Nanobody mutations at the interface with ArsR

The target is the regulatory protein ArsR from Fluviicola, possibly a single domain of it.

Target sequence: MRAIKPNNYTIEDFQVTIIGEAICHPARKRIVQLLKSNKNLTNTKLSKILNLSKPAITGHLLKLSEANIVDYKYTTHEFKIKLNTNGFNKMEQFIHEIKS

Starting nanobody, numbered sequentially along the chain: QVQLVESGGGSAQPGGSLRLSCAVSGSIHLNSYIGWFRQAPGKQRELVARIRALDGSTNYADSVKGRFTISRDNGWNTVYLQSNSLKPEDSAVYYCNVEQVYESVGLSQHYWGQGTQVTVSS

Predicted complex (target, then binder):
């Protein structure tokens, strides 16, 4: 089986893969759930709720951001994170196509 | 998609200043770099300055350190290059650039503006 290599594929080819990688961790699944339920979460609040360091939270948010699953807005001391459910659209389309 | 529009180019005398602006439309994600490249005739396009969306860290070409300052507004709607102590060697077309890094798949996507000319009299 041929391994996926960056030189042979475009970002468009990886749309479903990027989403899969983004949610392929329990902490990131939990972050998505928390963002669904709460509109005023910040990286600092997520660090406290999940009992993870701020750098660890930032690493998780980077992966979610790559998949367009989260949006962010800077403030003077931290950044606010908002869920973007449209980030799941390509995965949802793929799953619906396969199950139909 | 990300769209970039530069402004603020023009002519300056040696020792003068120009402030370049880049209007950024579209969403950038946390693992992105926004900044400025330049290209003089007969030369390769080179990094001038860039700032990381995640933590605001900056990187400058050695040739502009201490003279140029990159900055941004809080919403990343505009990125600025304050260009002081200009030299004839700074004459080039300046391009705004966004690099979106997709670390999960080992790729980057680059977006470029159309460029703005900076000319410093010799």
């Amino acid at each position: 089986m041929r391994a996926i290599k960056p030189n042979n594929y475009t970002i468009e080819d990886f749309q479903v893969t990027i989403i899969g990688e983004a949610i392929c961790h329990p902490a990131r699944k939990r972050i998505v759930q928390l963002l669904k339920s709460n509109k005023n979460l910040t990286n600092t609040k997520l660090s406290k709720i999940l009992n993870l360091s701020k750098p660890a939270i930032t690493g998780h948010l980077l992966k979610l951001s790559e998949a367009n699953i989260v949006d962010y807005k800077y403030t003077t001391h931290e950044f606010k994170i908002k869920l973007n459910t449209n980030g799941f659209n390509k995965m949802e389309q793929f799953i619906h196509e396969i199950k139909s | 998609q990300v769209q970039l529009v530069e402004s603020g180019g023009g002519s300056a005398q040696p020792g003068g200043s120009l402030r370049l602006s880049c209007a950024v439309s579209g969403s950038i994600h946390l693992n992105s770099y926004i900044g400025w490249f330049r290209q003089a005739p007969g030369k390769q396009r080179e990094l001038v300055a860039r700032i990381r969306a995640l933590d605001g860290s900056t990187n400058y070409a050695d040739s502009v350190k201490g003279r140029f300052t990159i900055s941004r507004d809080n919403g990343w709607n505009t990125v600025y290059l304050q260009s002081n102590s200009l030299k004839p060697e700074d004459s080039a077309v300046y391009y705004c650039n966004v690099e979106q890094v997709y670390e999960s798949v080992g790729l980057s996507q680059h977006y470029w503006g159309q460029g703005t000319q900076v000319t410093v009299s010799s």

Every structure and outcome here is a computed prediction, with no experiment to confirm it.

Trial 1. We begin with I28E in CDR1 and L54W in CDR2. In the starting design, our first template, I28 makes a backbone hydrogen bond to target Y72, and L54 rests against target T58 and L62. Grafting these mutations onto the template leaves its predicted grip about unchanged, so we keep neither. W54 covers the same helical patch, which suggests there is room for a ring, while E28 lands near the like-charged target D71.

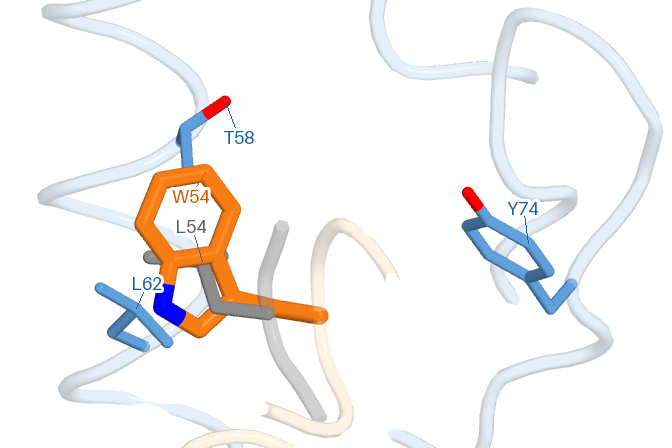
L54W beside target T58, L62 and Y74, with the old side chain gray, the new one orange and target residues blue. Throughout, dashed lines are the polar contacts of just the one model drawn; the discussion ignores those that don't recur across predictions.

Trial 2. Next come S104A and L107G in CDR3. S104 touches target E21 and hydrogen-bonds to E66, while L107 lies against target I11 and F14. Compared with the template, this binder shows a predicted loss of affinity. Alanine keeps the backbone bond to target E66 but loses the side-chain bond, and glycine makes no lasting contact. Either the missing hydroxyl or the lost hydrophobic cover could be responsible.

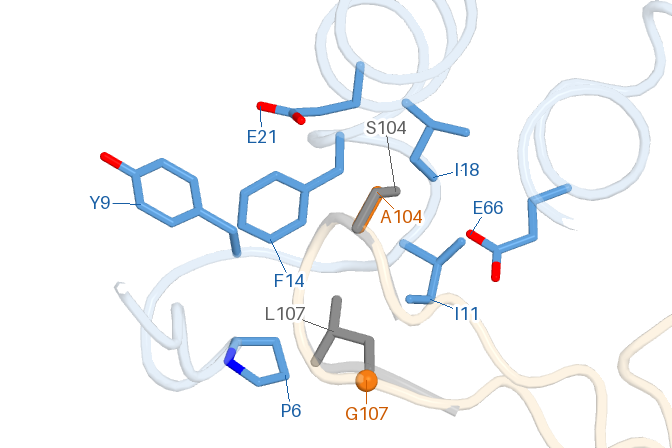
S104A and L107G with target I11, F14, E21 and E66.

Trial 3. Now we pair S27R in CDR1 with L54F. S27 has no stable partner, and L54 sits on target T58 and L62. Following these mutations, the nanobody is predicted to bind more strongly, and it becomes the template. R27 forms a salt bridge with target D71, and F54 keeps the leucine's partners. At target Y74, binder R72 takes over from binder A53 and W76. The charge pair, the broader ring or both may be helping.

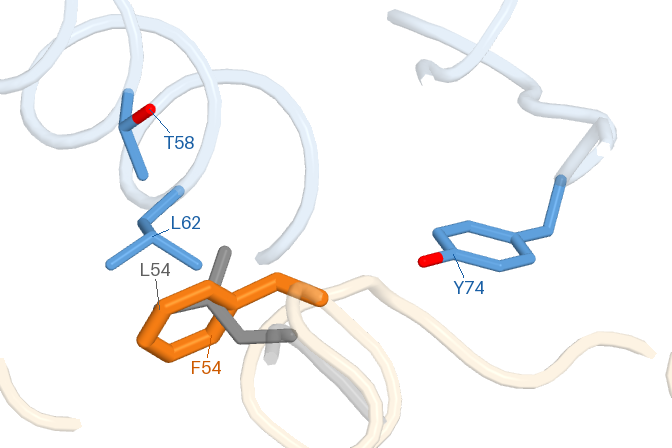
L54F among target T58, L62 and Y74.

Trial 4. Consider H29F in CDR1 with E103P in CDR3. H29 leans on target S65 and E66, and E103 makes a backbone hydrogen bond to that same E66 despite their shared charge. Grafting the pair onto the template loosens its modelled grip. Both new residues only graze the target, and binder N31 loses its hydrogen bond to target E66. Proline has no amide hydrogen and restricts the backbone, which may explain part of the loss.

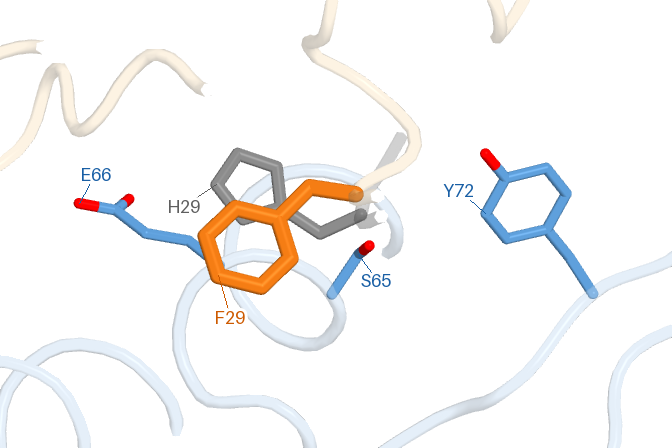
H29F near target S65, E66 and Y72.

Trial 5. Here the mutations are N31Y in CDR1 and Y102N in CDR3. N31 touches target L62 and hydrogen-bonds to E66, while Y102 spans target I11, I18 and E66. Relative to the template, the variant shows a large loss of predicted affinity. Y31 still meets target L62 but lacks the hydrogen bond, and N102 leaves both target isoleucines. A small polar side chain is probably a poor substitute for a ring on that greasy surface.

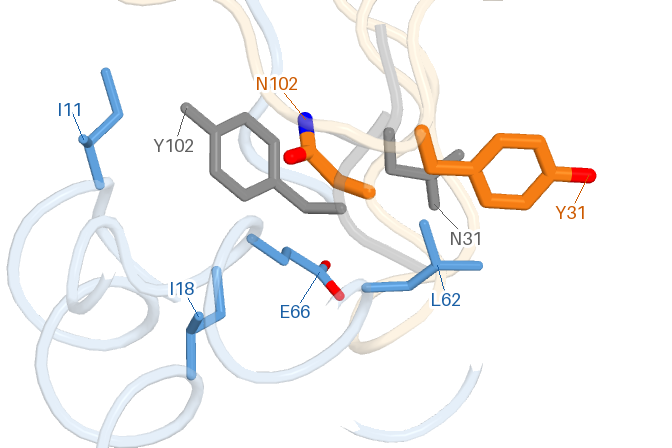
N31Y and Y102N with target I11, I18, L62 and E66.

Trial 6. We combine R27Q, L30V and E103Q. R27 pairs with target D71, and E103 bonds through backbone to target E66. L30, in CDR1, nestles among target L61, S65, Y72 and F79. After these mutations, the nanobody is expected to bind far more weakly. Q103 keeps its backbone bond, but the salt bridge is gone, and V30 retains only target Y72 and a backbone bond to S65. Valine may be too short to fill this space between helix and strands.

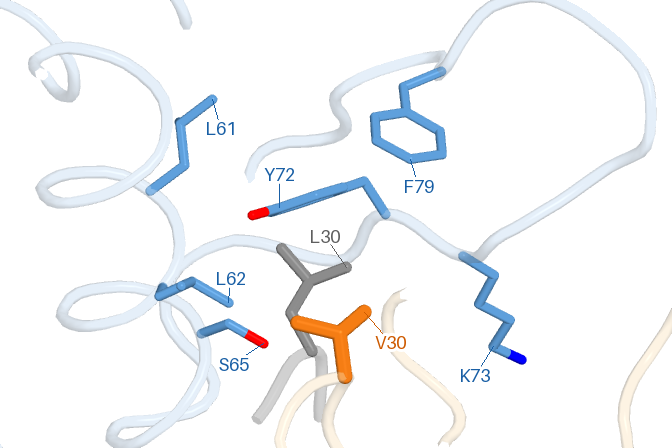
L30V amid target L61, S65, Y72 and F79.

Trial 7. Take A53R in CDR2 with L107F. A53 just brushes target Y72, and L107 covers target I11 and F14. Adding both to the template leaves its computed grip much the same, and the template stays. R53 gains a salt bridge to target D71, but F107 holds only target I11, and binder L30 slips off target L61 and F79. The gains and losses plausibly cancel.

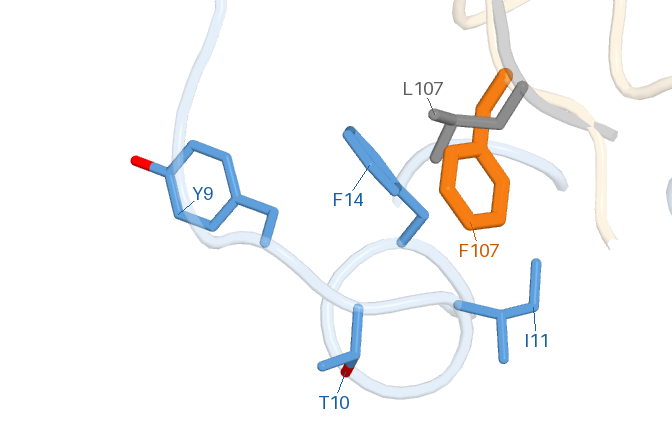
L107F beside target Y9, T10, I11 and F14.

Trial 8. Two leucines change with L30Y and L107V. L30 fits among target L61, S65, Y72 and F79, and L107 rests on target I11 and F14. Against the template, this binder shows a steep fall in predicted affinity. Y30 adds a hydrogen bond to the backbone of target Y72 but abandons L61 and F79, while V107 scarcely reaches the target. Tyrosine may be too bulky for the first site, and valine too short for the second.

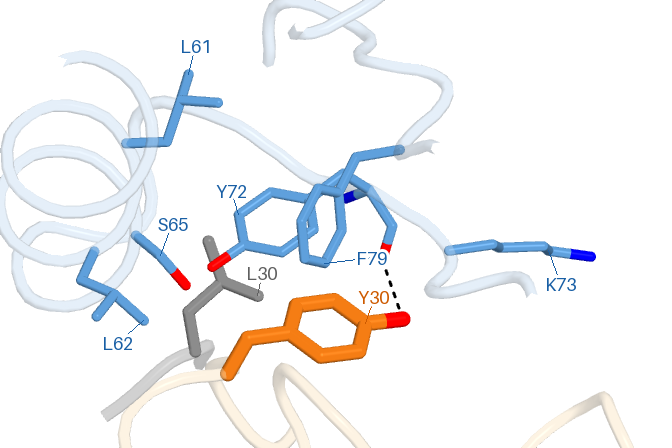
L30Y with target L61, S65, Y72 and F79.

Trial 9. R27S and E103S each remove a charge. R27 holds the salt bridge to target D71, and E103 sits close to the acidic target E66. Following these mutations, the nanobody is predicted to bind about as strongly as before, so the template stands. S27 loses the bridge, while S103 trades repulsion for an added hydrogen bond to target E66. Either the effects offset each other, or neither charge matters much.

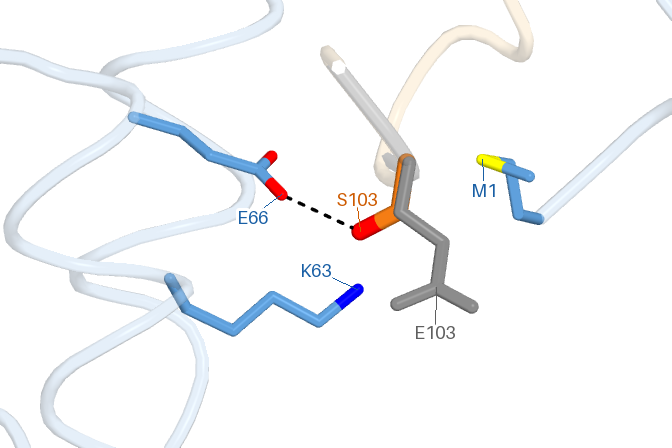
E103S near target M1, K63 and E66.

Trial 10. In CDR3, we try G106A with L107F. G106 has no regular target contact, while L107 lies on target I11 and F14. Grafting these onto the template loosens its predicted grip. A106 still has no partner, and F107 keeps both of the leucine's, so the contacts do not explain the result. Perhaps the loop needs glycine's flexibility.

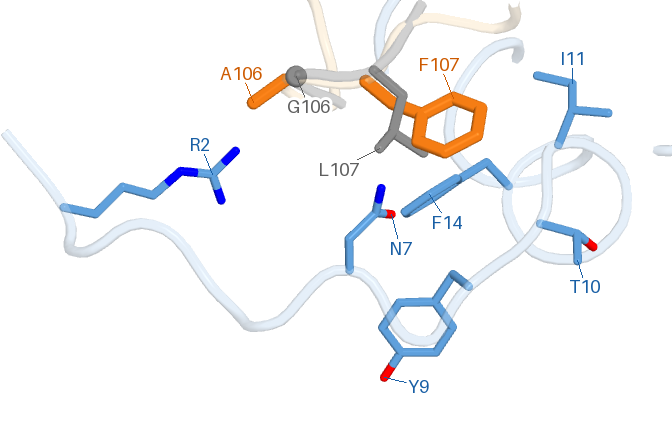
G106A and L107F alongside target Y9, I11 and F14.

Trial 11. Now come N31L and F54I. N31 meets target L62 and hydrogen-bonds to E66, and F54 covers target T58 and L62. In comparison to the template, the binder carrying both shows lower modelled affinity. L31 loses the hydrogen bond and only skims target L62, whereas I54 keeps its partners and adds a backbone bond to target Y74. That points toward the missing asparagine, although losing the ring could also matter.

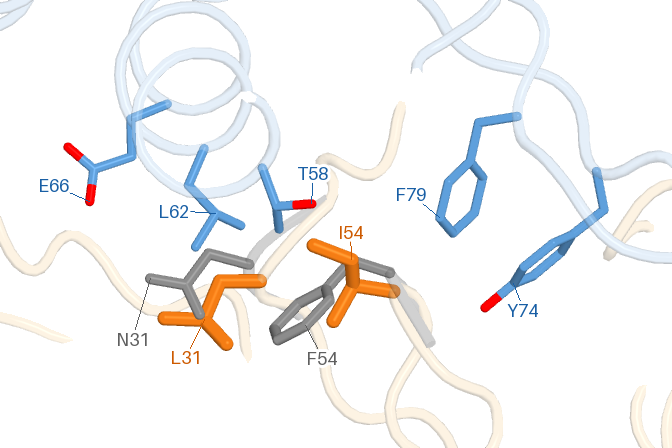
N31L and F54I with target T58, L62, E66 and Y74.

Trial 12. H29Q, D55P and S104N alter all three CDRs. H29 contacts target S65 and E66, D55 grazes target Y74, and S104 touches target E21 while hydrogen-bonding to E66. With these mutations, predicted binding is far weaker. The nanobody can no longer be placed reliably on the target, so we have no new contacts to read. Proline might distort CDR2, or asparagine might fit poorly in the serine's place.

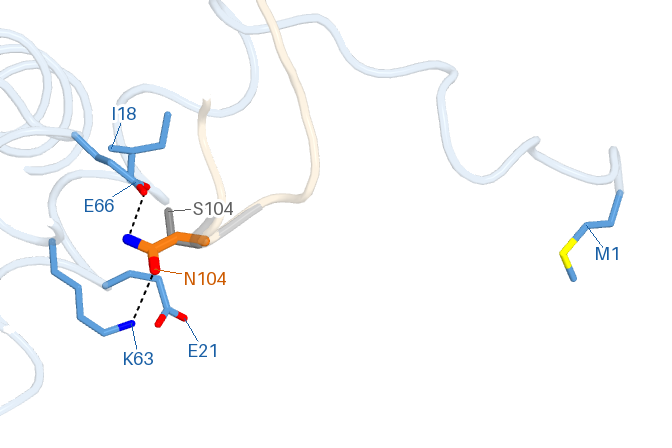
S104N beside target I18, E21 and E66.

Trial 13. We turn to I28R, Y102I and E103D. I28 and E103 make backbone hydrogen bonds to target Y72 and E66, respectively, and Y102 stretches over target I11, I18 and E66. Putting all three onto the template greatly loosens its computed grip. Both backbone bonds survive, but I102 misses target I11, and binder L107 loses that residue too. The ring at 102 may be what seats CDR3 across this hydrophobic patch.

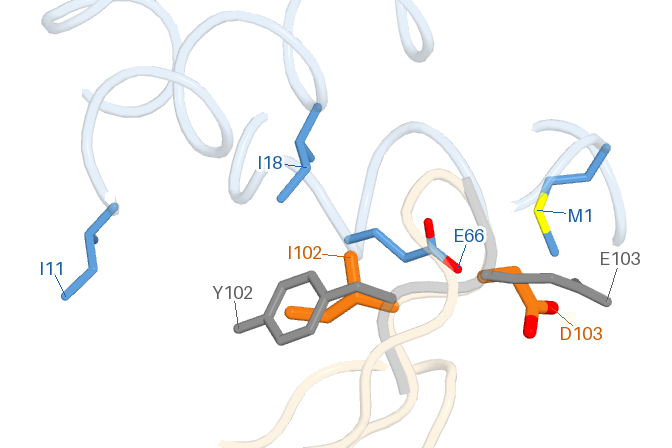
Y102I and E103D with target I11, I18 and E66.

Trial 14. This set is L30I, Q100R and Y102F. L30 sits among target L61, S65, Y72 and F79, Q100 in CDR3 has no settled contact, and Y102 covers target I11, I18 and E66. Compared with the template, this binder shows a predicted gain in affinity, and we carry all three forward. I30 fits against target L61, L62, S65 and Y72, and R100 hydrogen-bonds to the backbone of target S65 and E66. F102 keeps the tyrosine's partners, so the hydroxyl seems dispensable. Binder N31 now engages target S65 as binder H29 withdraws. Arginine suits the exposed carbonyls at a helix end, a plausible source of the gain, though no mutation is tested alone.

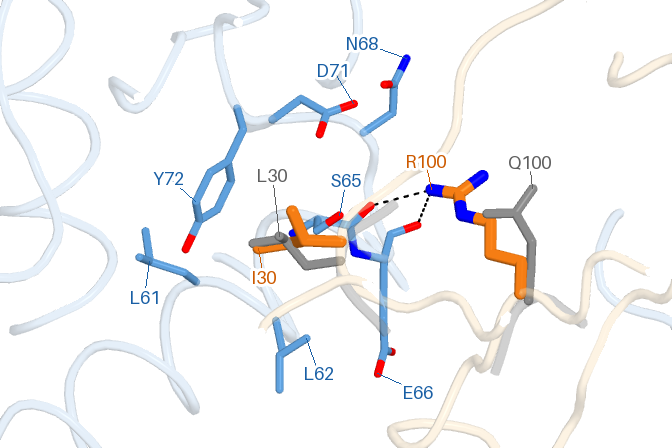
L30I and Q100R among target L61, L62, S65, E66 and Y72.

Trial 15. On this template we make N31V and E103K. N31 hydrogen-bonds to target S65 and lies against both it and E66, while E103 has its backbone bond to target E66. Following these mutations, the nanobody is expected to bind much more weakly. No dependable arrangement of the complex emerges, so the cause is uncertain. Valine cannot make asparagine's side-chain bonds, and offering a positive charge to target E66 is apparently no rescue.

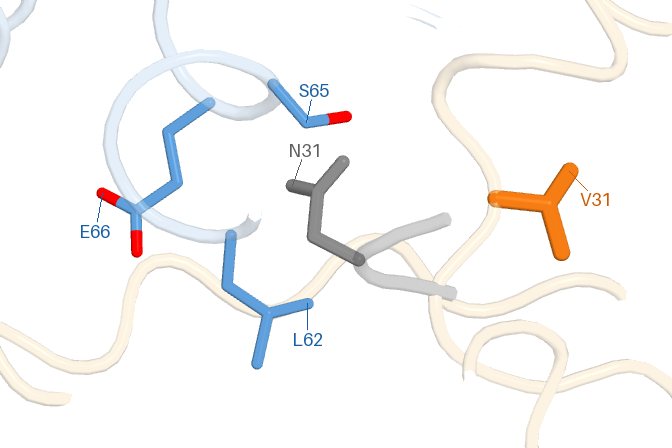
N31V, laid onto the earlier design's pose, with target L62, S65 and E66.

Trial 16. R100G, F102L and S104G all shrink CDR3 side chains. R100 bonds to the backbone of target S65 and E66, F102 covers target I11, I18 and E66, and S104 engages target E21 and E66. Grafting them onto the template sharply loosens its predicted grip. The binder's placement is too uncertain to assign contacts. Losing hydrogen-bonding groups and a ring probably hurts, and the glycines may leave the loop too mobile.

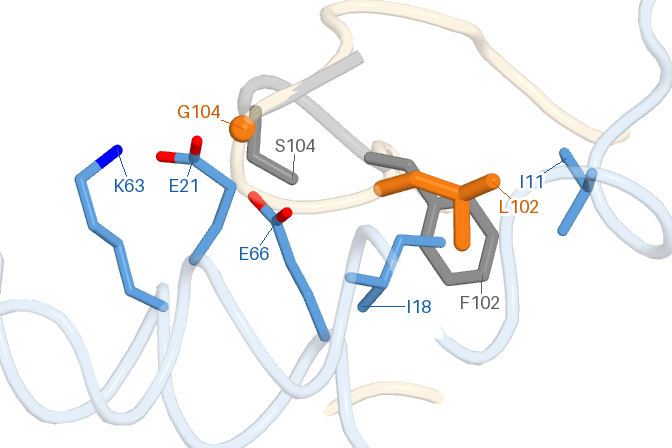
F102L and S104G, laid onto the earlier design's pose, with target I11, I18, E21 and E66.

Trial 17. Back in CDR1, we make R27N and H29K. R27 hydrogen-bonds to target N68 and pairs with D71, while H29 only brushes target S65 and N68. Relative to the template, this binder shows higher predicted affinity, and we keep both mutations. N27 makes no persistent contact, but K29 takes over the salt bridge to target D71, and binder R100 picks up target N68. Position 29 may be the better place from which to present the positive charge.

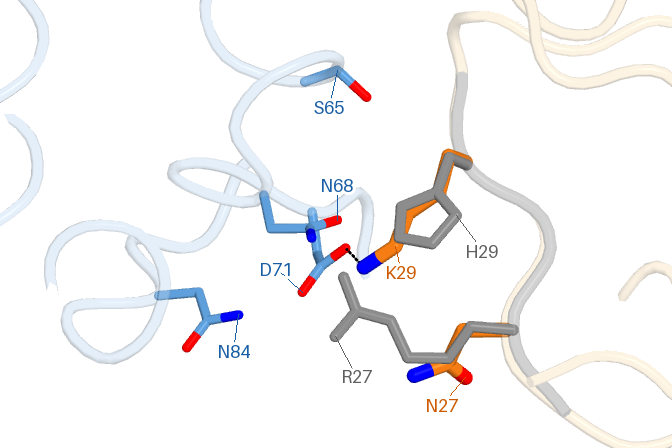
R27N and H29K near target S65, N68 and D71.

That design is the best overall, and it is predicted to bind far better than the start, with a confidently modelled interface. Relative to the start, it carries S27N, H29K, L30I, L54F, Q100R and Y102F.

Final sequence: QVQLVESGGGSAQPGGSLRLSCAVSGNIKINSYIGWFRQAPGKQRELVARIRAFDGSTNYADSVKGRFTISRDNGWNTVYLQSNSLKPEDSAVYYCNVERVFESVGLSQHYWGQGTQVTVSS

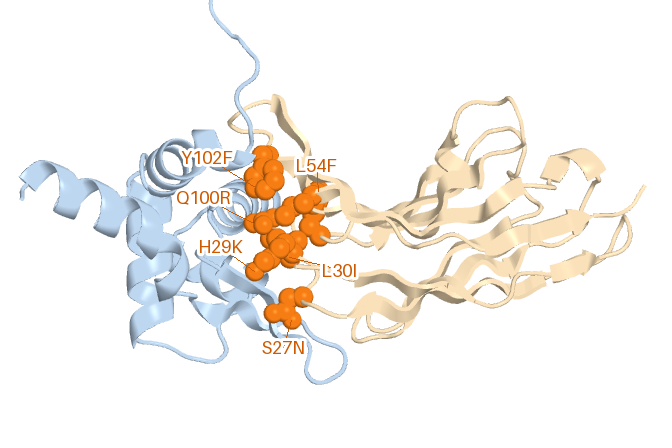
The whole final complex, with the target pale blue, the binder pale orange and side chains that differ from the start as orange spheres.

So what does this target want? Since the mutations come in groups, each preference is an inference. The predictions favor hydrophobic cover in three places. Binder position 30 suits isoleucine or leucine against target L61 and Y72. Position 54 suits phenylalanine over target T58 and L62. In CDR3, an aromatic ring at 102 works with V105 and L107 to cover target I11, F14 and I18.

Around those patches, the predictions favor specific polar partners: binder N31, R100 and S104 for hydrogen bonds around target S65, E66 and N68, and a positive charge, best supplied here by binder K29, facing target D71. They disfavor designs with valine or tyrosine at binder position 30, a hydrophobic or aromatic residue at 31, no ring at 102, a replacement for serine at 104, or a shorter side chain at 107. Prolines at 55 and 103 also appear only in designs predicted to bind more weakly.